# Mutational analysis of a minibinder against UTP pyrophosphatase

The starting design was a 65-residue minibinder that lay against UTP pyrophosphatase through two helices and a C-terminal loop.

Target sequence: MSDLKYLGAYPAVLQEQVRELIRADRLGVHLAKRYPERHAIQTDKALYAYANGIRQSFLRVAPAIDKVLYDSKLDVLHHALGQHRAISRVQGGKLTAKKEIRIASLFKDAPPEFLEMIVIHELAHLKEREHNKAFYRLCEYMQPGYAQFEFDLRLYLTHLDLSRG

Starting design: MTPEELFDKYFDEWEEVIKKKAEEYKKENPDDPDAYEDYVEAGMAALAAYFYAIKEKPGKSSLLD

Structure prediction before any mutation:
Amino acid sequence: MSDLKYLGAYPAVLQEQVRELIRADRLGVHLAKRYPERHAIQTDKALYAYANGIRQSFLRVAPAIDKVLYDSKLDVLHHALGQHRAISRVQGGKLTAKKEIRIASLFKDAPPEFLEMIVIHELAHLKEREHNKAFYRLCEYMQPGYAQFEFDLRLYLTHLDLSRG
Amino acid sequence: MTPEELFDKYFDEWEEVIKKKAEEYKKENPDDPDAYEDYVEAGMAALAAYFYAIKEKPGKSSLLD
């Protein structure tokens, strides 16, 4: 539990299997074998286009997104995932909720499946505020295999923590 | 019950269990202000993985497979 902070709620048998990988120094190889690729979405502009493309494909009736950006101040190692905030503002004499999605900058160097997963996670919050069954059903709809990718992301974050001196 | 109704029933029941465990986790980690919310999210993610990544996939027995 305390030594696998991202995996503490997963079954104990699975946590022990992960500990075995760590003890054998095989977690990195495990992830590299499954996720050898990296992506080219390196700017806030590219990230916005990427996220908005997914929104248009799956969430056409959801509110438009005003901003999507990488944020180096997000410490995913303490908050697990990115942050999603609604920002209200007055424009032209009307109050309009501003939708902003911030993605931890570590995802610039992550496999494309993990960038997709975290973007899907934040986009799902446009329709589902809570991490409930409707939220995960929507995530699986937008990214088949989402739940597997979230587990593997949690492994990746564990690996990054262990690699941090 | 239909398979979908069973999924809905088990998910709701396990959500209550997860929230109770999250309260215990928070007590065990008093210096982490995000302990409760992180546990709930991780627990719900694990539950979703059981239904979508394991239960619905023939022959798969572990998320590490």

On helix 1, binder residues D8, F11 and D12 gathered around target K133, with D8 also reaching target R137. Helix 2 ran across a broader target surface that included A9, Y10, H131, Y136, E140 and E150. In the loop, binder L63 and L64 covered a hydrophobic patch formed by target Y10, L14, V18, L21 and F151, flanked by hydrogen bonds to target Q17, R34 and Q148.

All structures were modeled, and every binding outcome was predicted from an interface score rather than measured. Each trial was compared with its parent, the best design up to that point.

## Trial 1: Y39F and Y52K

Together, Y39F and Y52K were predicted to diminish binding greatly. Without its hydroxyl, binder residue 39 only grazed target A9. The lysine at 52 stayed against target E140 but lost the tyrosine's contact with target Y136, and the salt bridge from binder D8 to target K133 disappeared. Reduced aromatic packing was a plausible cause, though neither mutation was isolated.

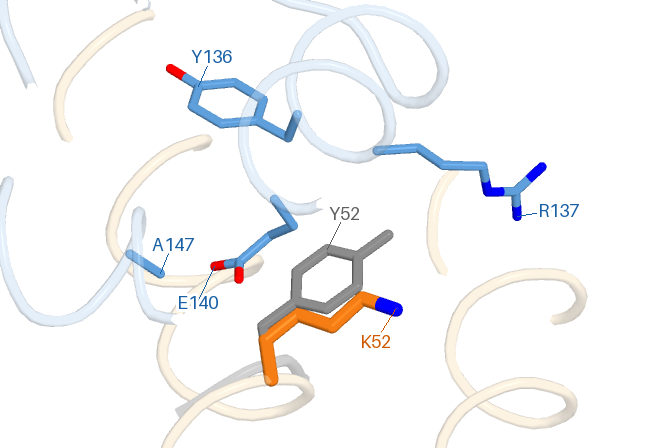
Y52K beside target Y136, R137, E140 and A147, with the old side chain in gray, the new one in orange and target residues in blue. Here and below, any dashes link polar atoms that lie close in one sampled model; the text counts only contacts that most of the models share.

## Trial 2: A46V and A48I

The variant carrying A46V and A48I was inferior by the score. Both larger helix 2 side chains reached further: V46 added target A9 to Y10, and I48 added target Y146 and A147 to Y136. However, binder E41 lost its hydrogen bond to target H121, and binder M44 left target H131. The extra bulk may have disturbed the seating of the helix.

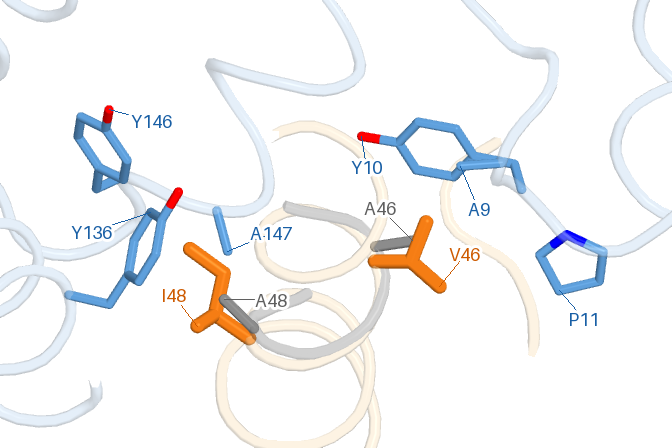
A48I and A46V among target A9, Y10, Y136, Y146 and A147.

## Trial 3: D8Q and A42G

Combining D8Q with A42G was predicted to boost binding, and this variant became the parent. On helix 1, neutral Q8 formed a hydrogen bond to target K133 in place of salt bridges to target K133 and R137. Residue 42 on helix 2 made only marginal contact before and after, while binder A46 gained target A9. Some other contacts were lost, so the improvement had no clear structural explanation and could not be assigned to either mutation.

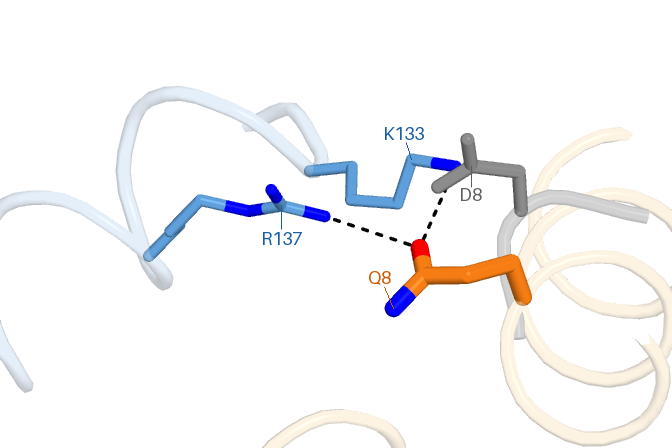
D8Q next to target K133 and R137.

## Trial 4: L63I

L63I proved inferior to the new parent by the score. In the loop, isoleucine preserved the backbone hydrogen bond to target Q148 and the packing against target L14 and F151, but its side chain traded target Y10 for Q148. Since the two amino acids are isomers, the patch appeared sensitive to shape as well as hydrophobicity.

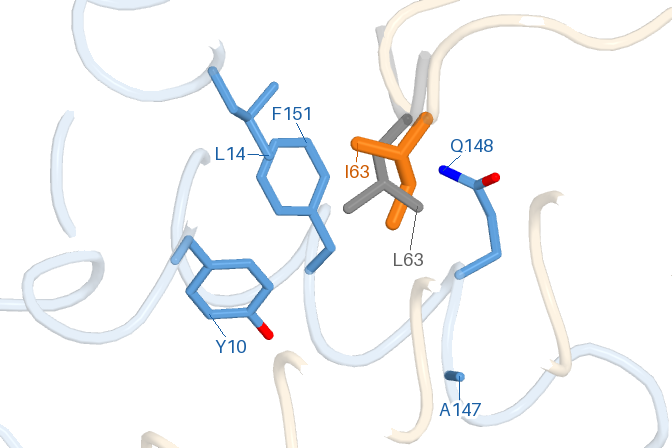
L63I with target Y10, L14, Q148 and F151.

## Trial 5: D12H

A large drop in binding was predicted for D12H. The helix 1 aspartate had formed a salt bridge with target K133, whereas histidine, usually uncharged, found no lasting partner. A new salt bridge between binder E4 and target R137 apparently failed to compensate, suggesting that the negative charge at 12 mattered in this parent.

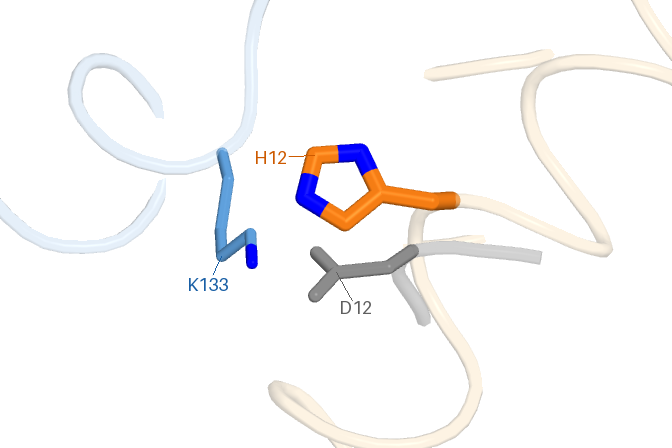
D12H near target K133.

## Trial 6: A49V and L63E

By the score, the pairing of A49V and L63E was far inferior. The variant could not be placed reliably on the target. In the parent, binder A49 lay at the edge of target Y10 and A147, while L63 occupied the hydrophobic patch. Burying a carboxylate there would probably be costly, although the valine may also have contributed.

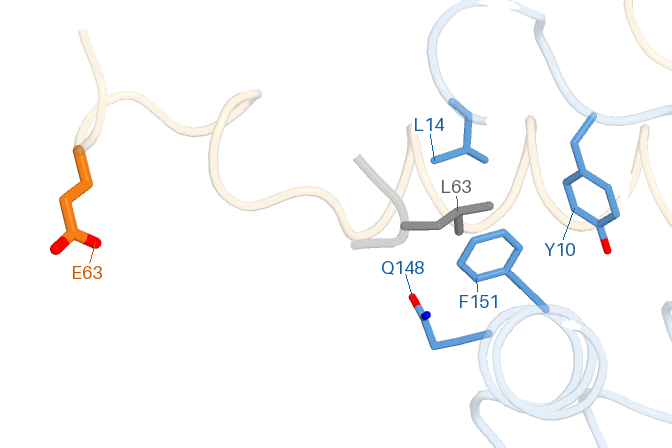
L63E, with the variant laid onto the parent's pose, beside target Y10, L14, Q148 and F151.

## Trial 7: E15K

E15K was predicted to diminish binding sharply. The helix 1 glutamate had rested against target N132, whereas lysine merely brushed target E130. Binder M44 also lost contact with N132, though binder F11 gained it. Positive charge may have been unwelcome so close to target K133.

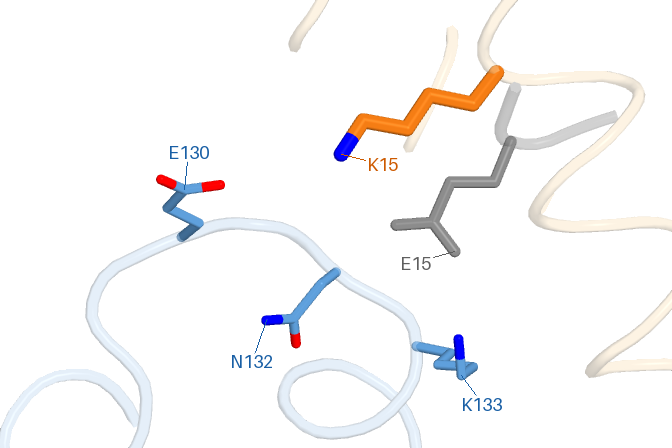
E15K alongside target E130, N132 and K133.

## Trial 8: E15A and D65E

With E15A and D65E, the design was inferior by the score. Alanine at 15 gave up the contact with target N132, while the terminal glutamate retained the backbone hydrogen bond to target R34. Alongside the previous trial, this hinted that binder E15 was useful, but an effect of D65E could not be excluded.

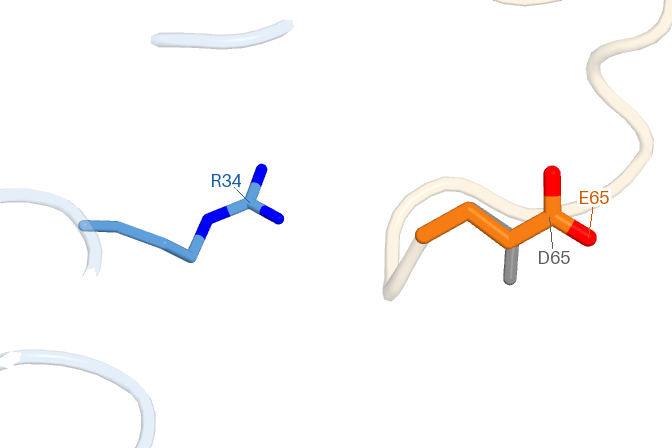
D65E beside target R34.

## Trial 9: M44L

M44L was superior by the score and was carried forward in the parent. On helix 2, methionine had contacted target N132 and Y136; leucine lay against target H131 and Y136, and the binder shifted. Binder F7 now packed against target K133 and Y136, and E4 formed a salt bridge with target R137. Binder D12 lost its bridge to K133, while Q8 exchanged its earlier hydrogen bond for bonds to the K133 backbone and R137. The shorter, branched leucine may have allowed both helices to settle more favorably.

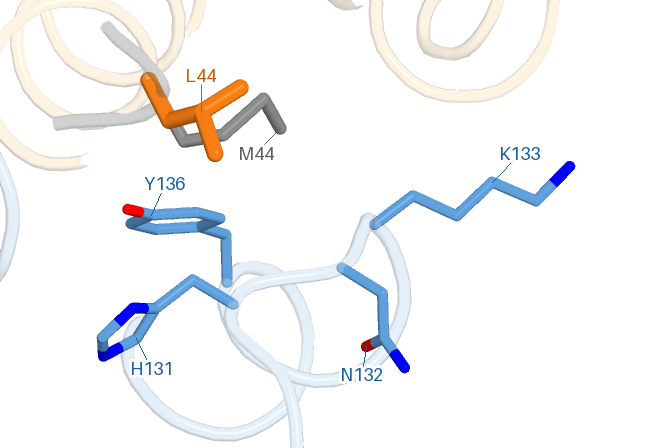
M44L among target H131, N132, K133 and Y136.

## Trial 10: A46S and K60L

Predicted binding was greatly diminished by A46S with K60L. Serine at 46 remained against target Y10, but leucine at 60 replaced a hydrogen bond to target Q148 with packing against target P11. Further along the binder loop, S62 lost its bond to target Q17 and L63 left Y10. This suggested a loosened loop, although a polar serine beside the aromatic ring could also have been unfavorable.

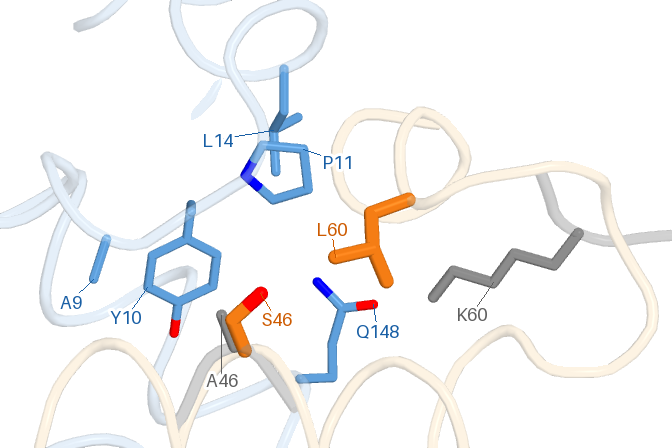
A46S and K60L with target A9, Y10, P11, L14 and Q148.

## Trial 11: D65R

D65R left the design far inferior by the score. The terminal aspartate had made a backbone hydrogen bond to target R34, which the new arginine scarcely contacted. The distant salt bridge from binder E4 to target R137 also vanished. Repulsion between the arginines at binder 65 and target 34 was a likely explanation, consistent with glutamate having preserved the bond earlier.

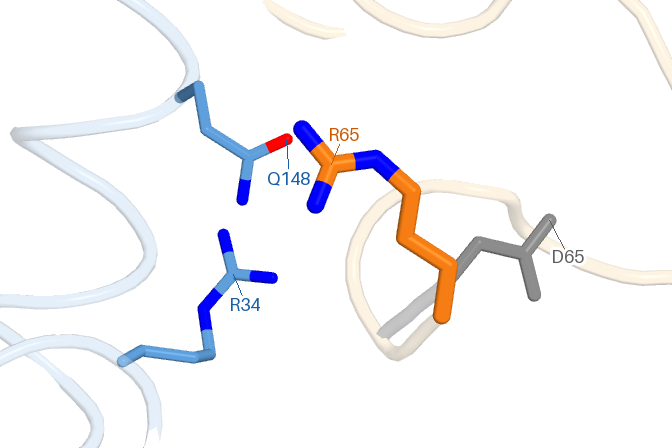
D65R near target R34 and Q148.

## Trial 12: A49E

For A49E, the prediction was severely diminished binding. The parent's helix 2 alanine sat directly against target A147, and the variant yielded no dependable binding geometry. Such a close approach probably offered neither room for glutamate nor compensation for its charge.

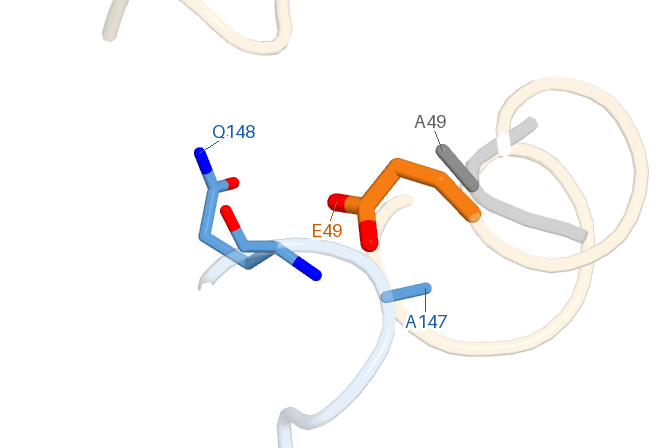
A49E beside target A147 and Q148.

## Trial 13: Y52N and L63R

Y52N and L63R together produced a design far inferior by the score. Its position on the target was too uncertain for contacts to be read. The mutations removed a ring that had lain against target E140 and put a charge in place of the leucine serving target Y10, L14 and F151. Either could have been responsible.

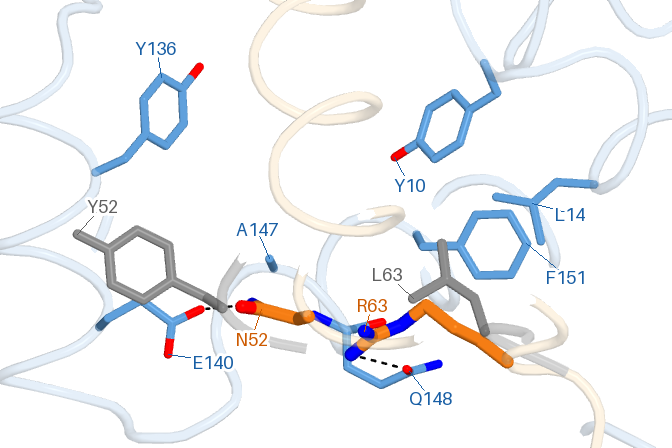
L63R and Y52N with target Y10, L14, Y136, E140 and F151.

## Trial 14: E41W

E41W was predicted to diminish binding. The helix 2 glutamate had touched target H131 while lying near the like charge of target E150. Tryptophan kept that H131 contact, added target L81 and H121, and formed a hydrogen bond to E150. These apparently favorable contacts did not explain the outcome.

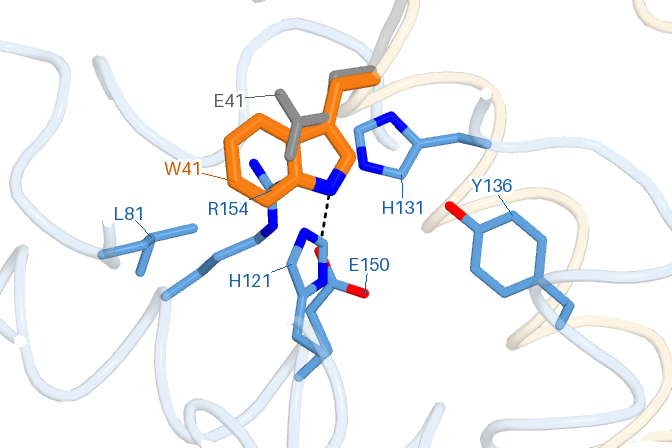
E41W among target L81, H121, H131 and E150.

## Trial 15: A48R

The A48R variant was markedly inferior by the score. Arginine maintained the helix 2 contact with target Y136 and gained a salt bridge to target E150. On helix 1, D12 regained its bridge to target K133, but F7 lost both K133 and Y136, and Q8 lost its bond to the K133 backbone. As in the variant containing A48I, local gains from a larger residue seemed to come at a cost elsewhere.

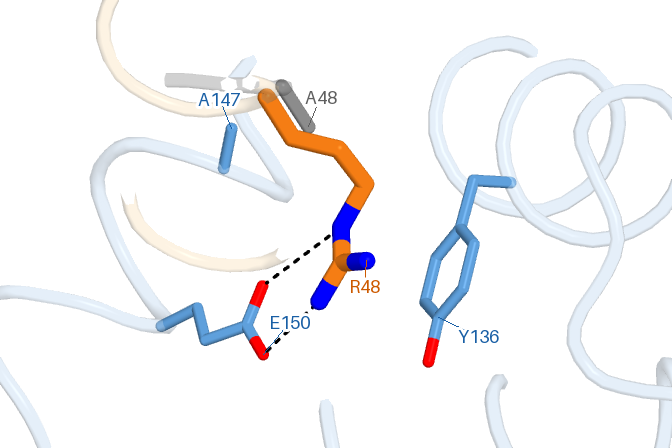
A48R next to target Y136, A147 and E150.

## Trial 16: A45Y and Y52K

Introducing A45Y with Y52K was predicted to diminish binding substantially. Binder A45 and Y52 had rested on target E140's side of the site, contacting target E150 and E140 respectively, and no trustworthy arrangement emerged for the variant. Tyrosine may have been too large for position 45, but Y52K had also appeared in an earlier inferior variant, so their effects could not be separated.

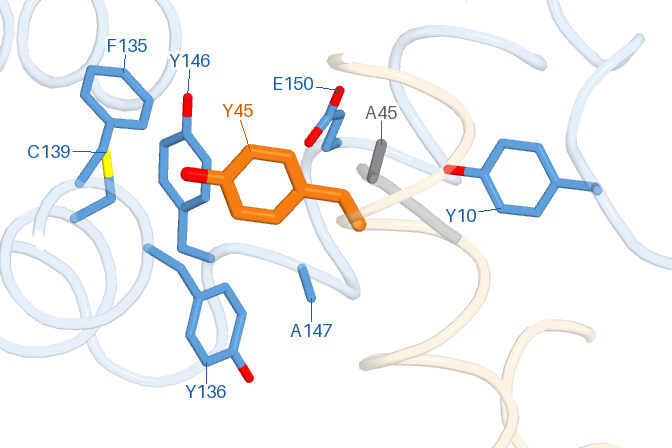
A45Y among target Y10, Y136, Y146, A147 and E150.

## The design carrying D8Q, A42G and M44L

The best design came from trial 9 and was far superior to the starting design by the score, with a confidently predicted interface.

Final design: MTPEELFQKYFDEWEEVIKKKAEEYKKENPDDPDAYEDYVEGGLAALAAYFYAIKEKPGKSSLLD

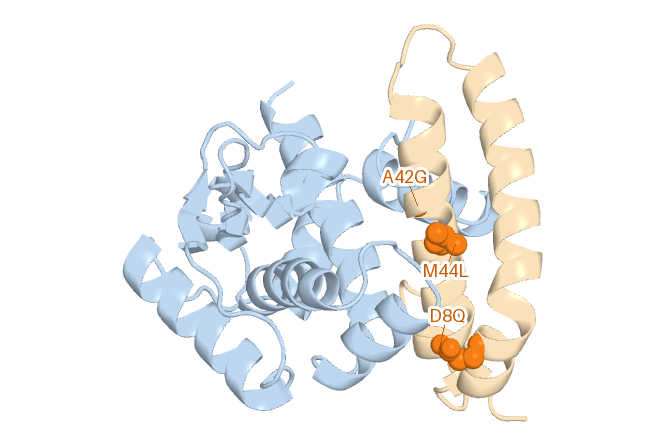
The whole final complex, with the target in pale blue, the binder in pale orange and side chains that differ from the start as orange spheres.

## What the predictions favored

In the binder loop, the predictions favored leucine at 63, which shared the patch around target L14 and F151 with the unmutated L64. Even isoleucine was inferior, and both double mutants with a charge at 63 fared very poorly. The best design kept the surrounding hydrogen bonds from binder K60, S62 and D65 to target Q148, Q17 and R34, and positive charge at 65 was disfavored.

Along helix 2, the preferred pattern was leucine at 44 against target H131 and Y136, alanines at 45, 46, 48 and 49, and tyrosine at 52. Larger, charged residues at 48 and 49 were strongly disfavored, whereas the evidence for 45, 46 and 52 came only from paired mutations. Glutamate was preferred to tryptophan at 41.

On helix 1, binder E4, F7, Q8 and F11 supplied acidic, aromatic and hydrogen-bonding partners for the region around target K133 and R137. Keeping acids at binder 12 and 15 was also favored, although both were tested before the binder shifted. Overall, the predictions favored a compact helical face, a well-fitted hydrophobic loop and no added positive charge near the target's basic residues; enlarging a side chain to gain contacts was not enough.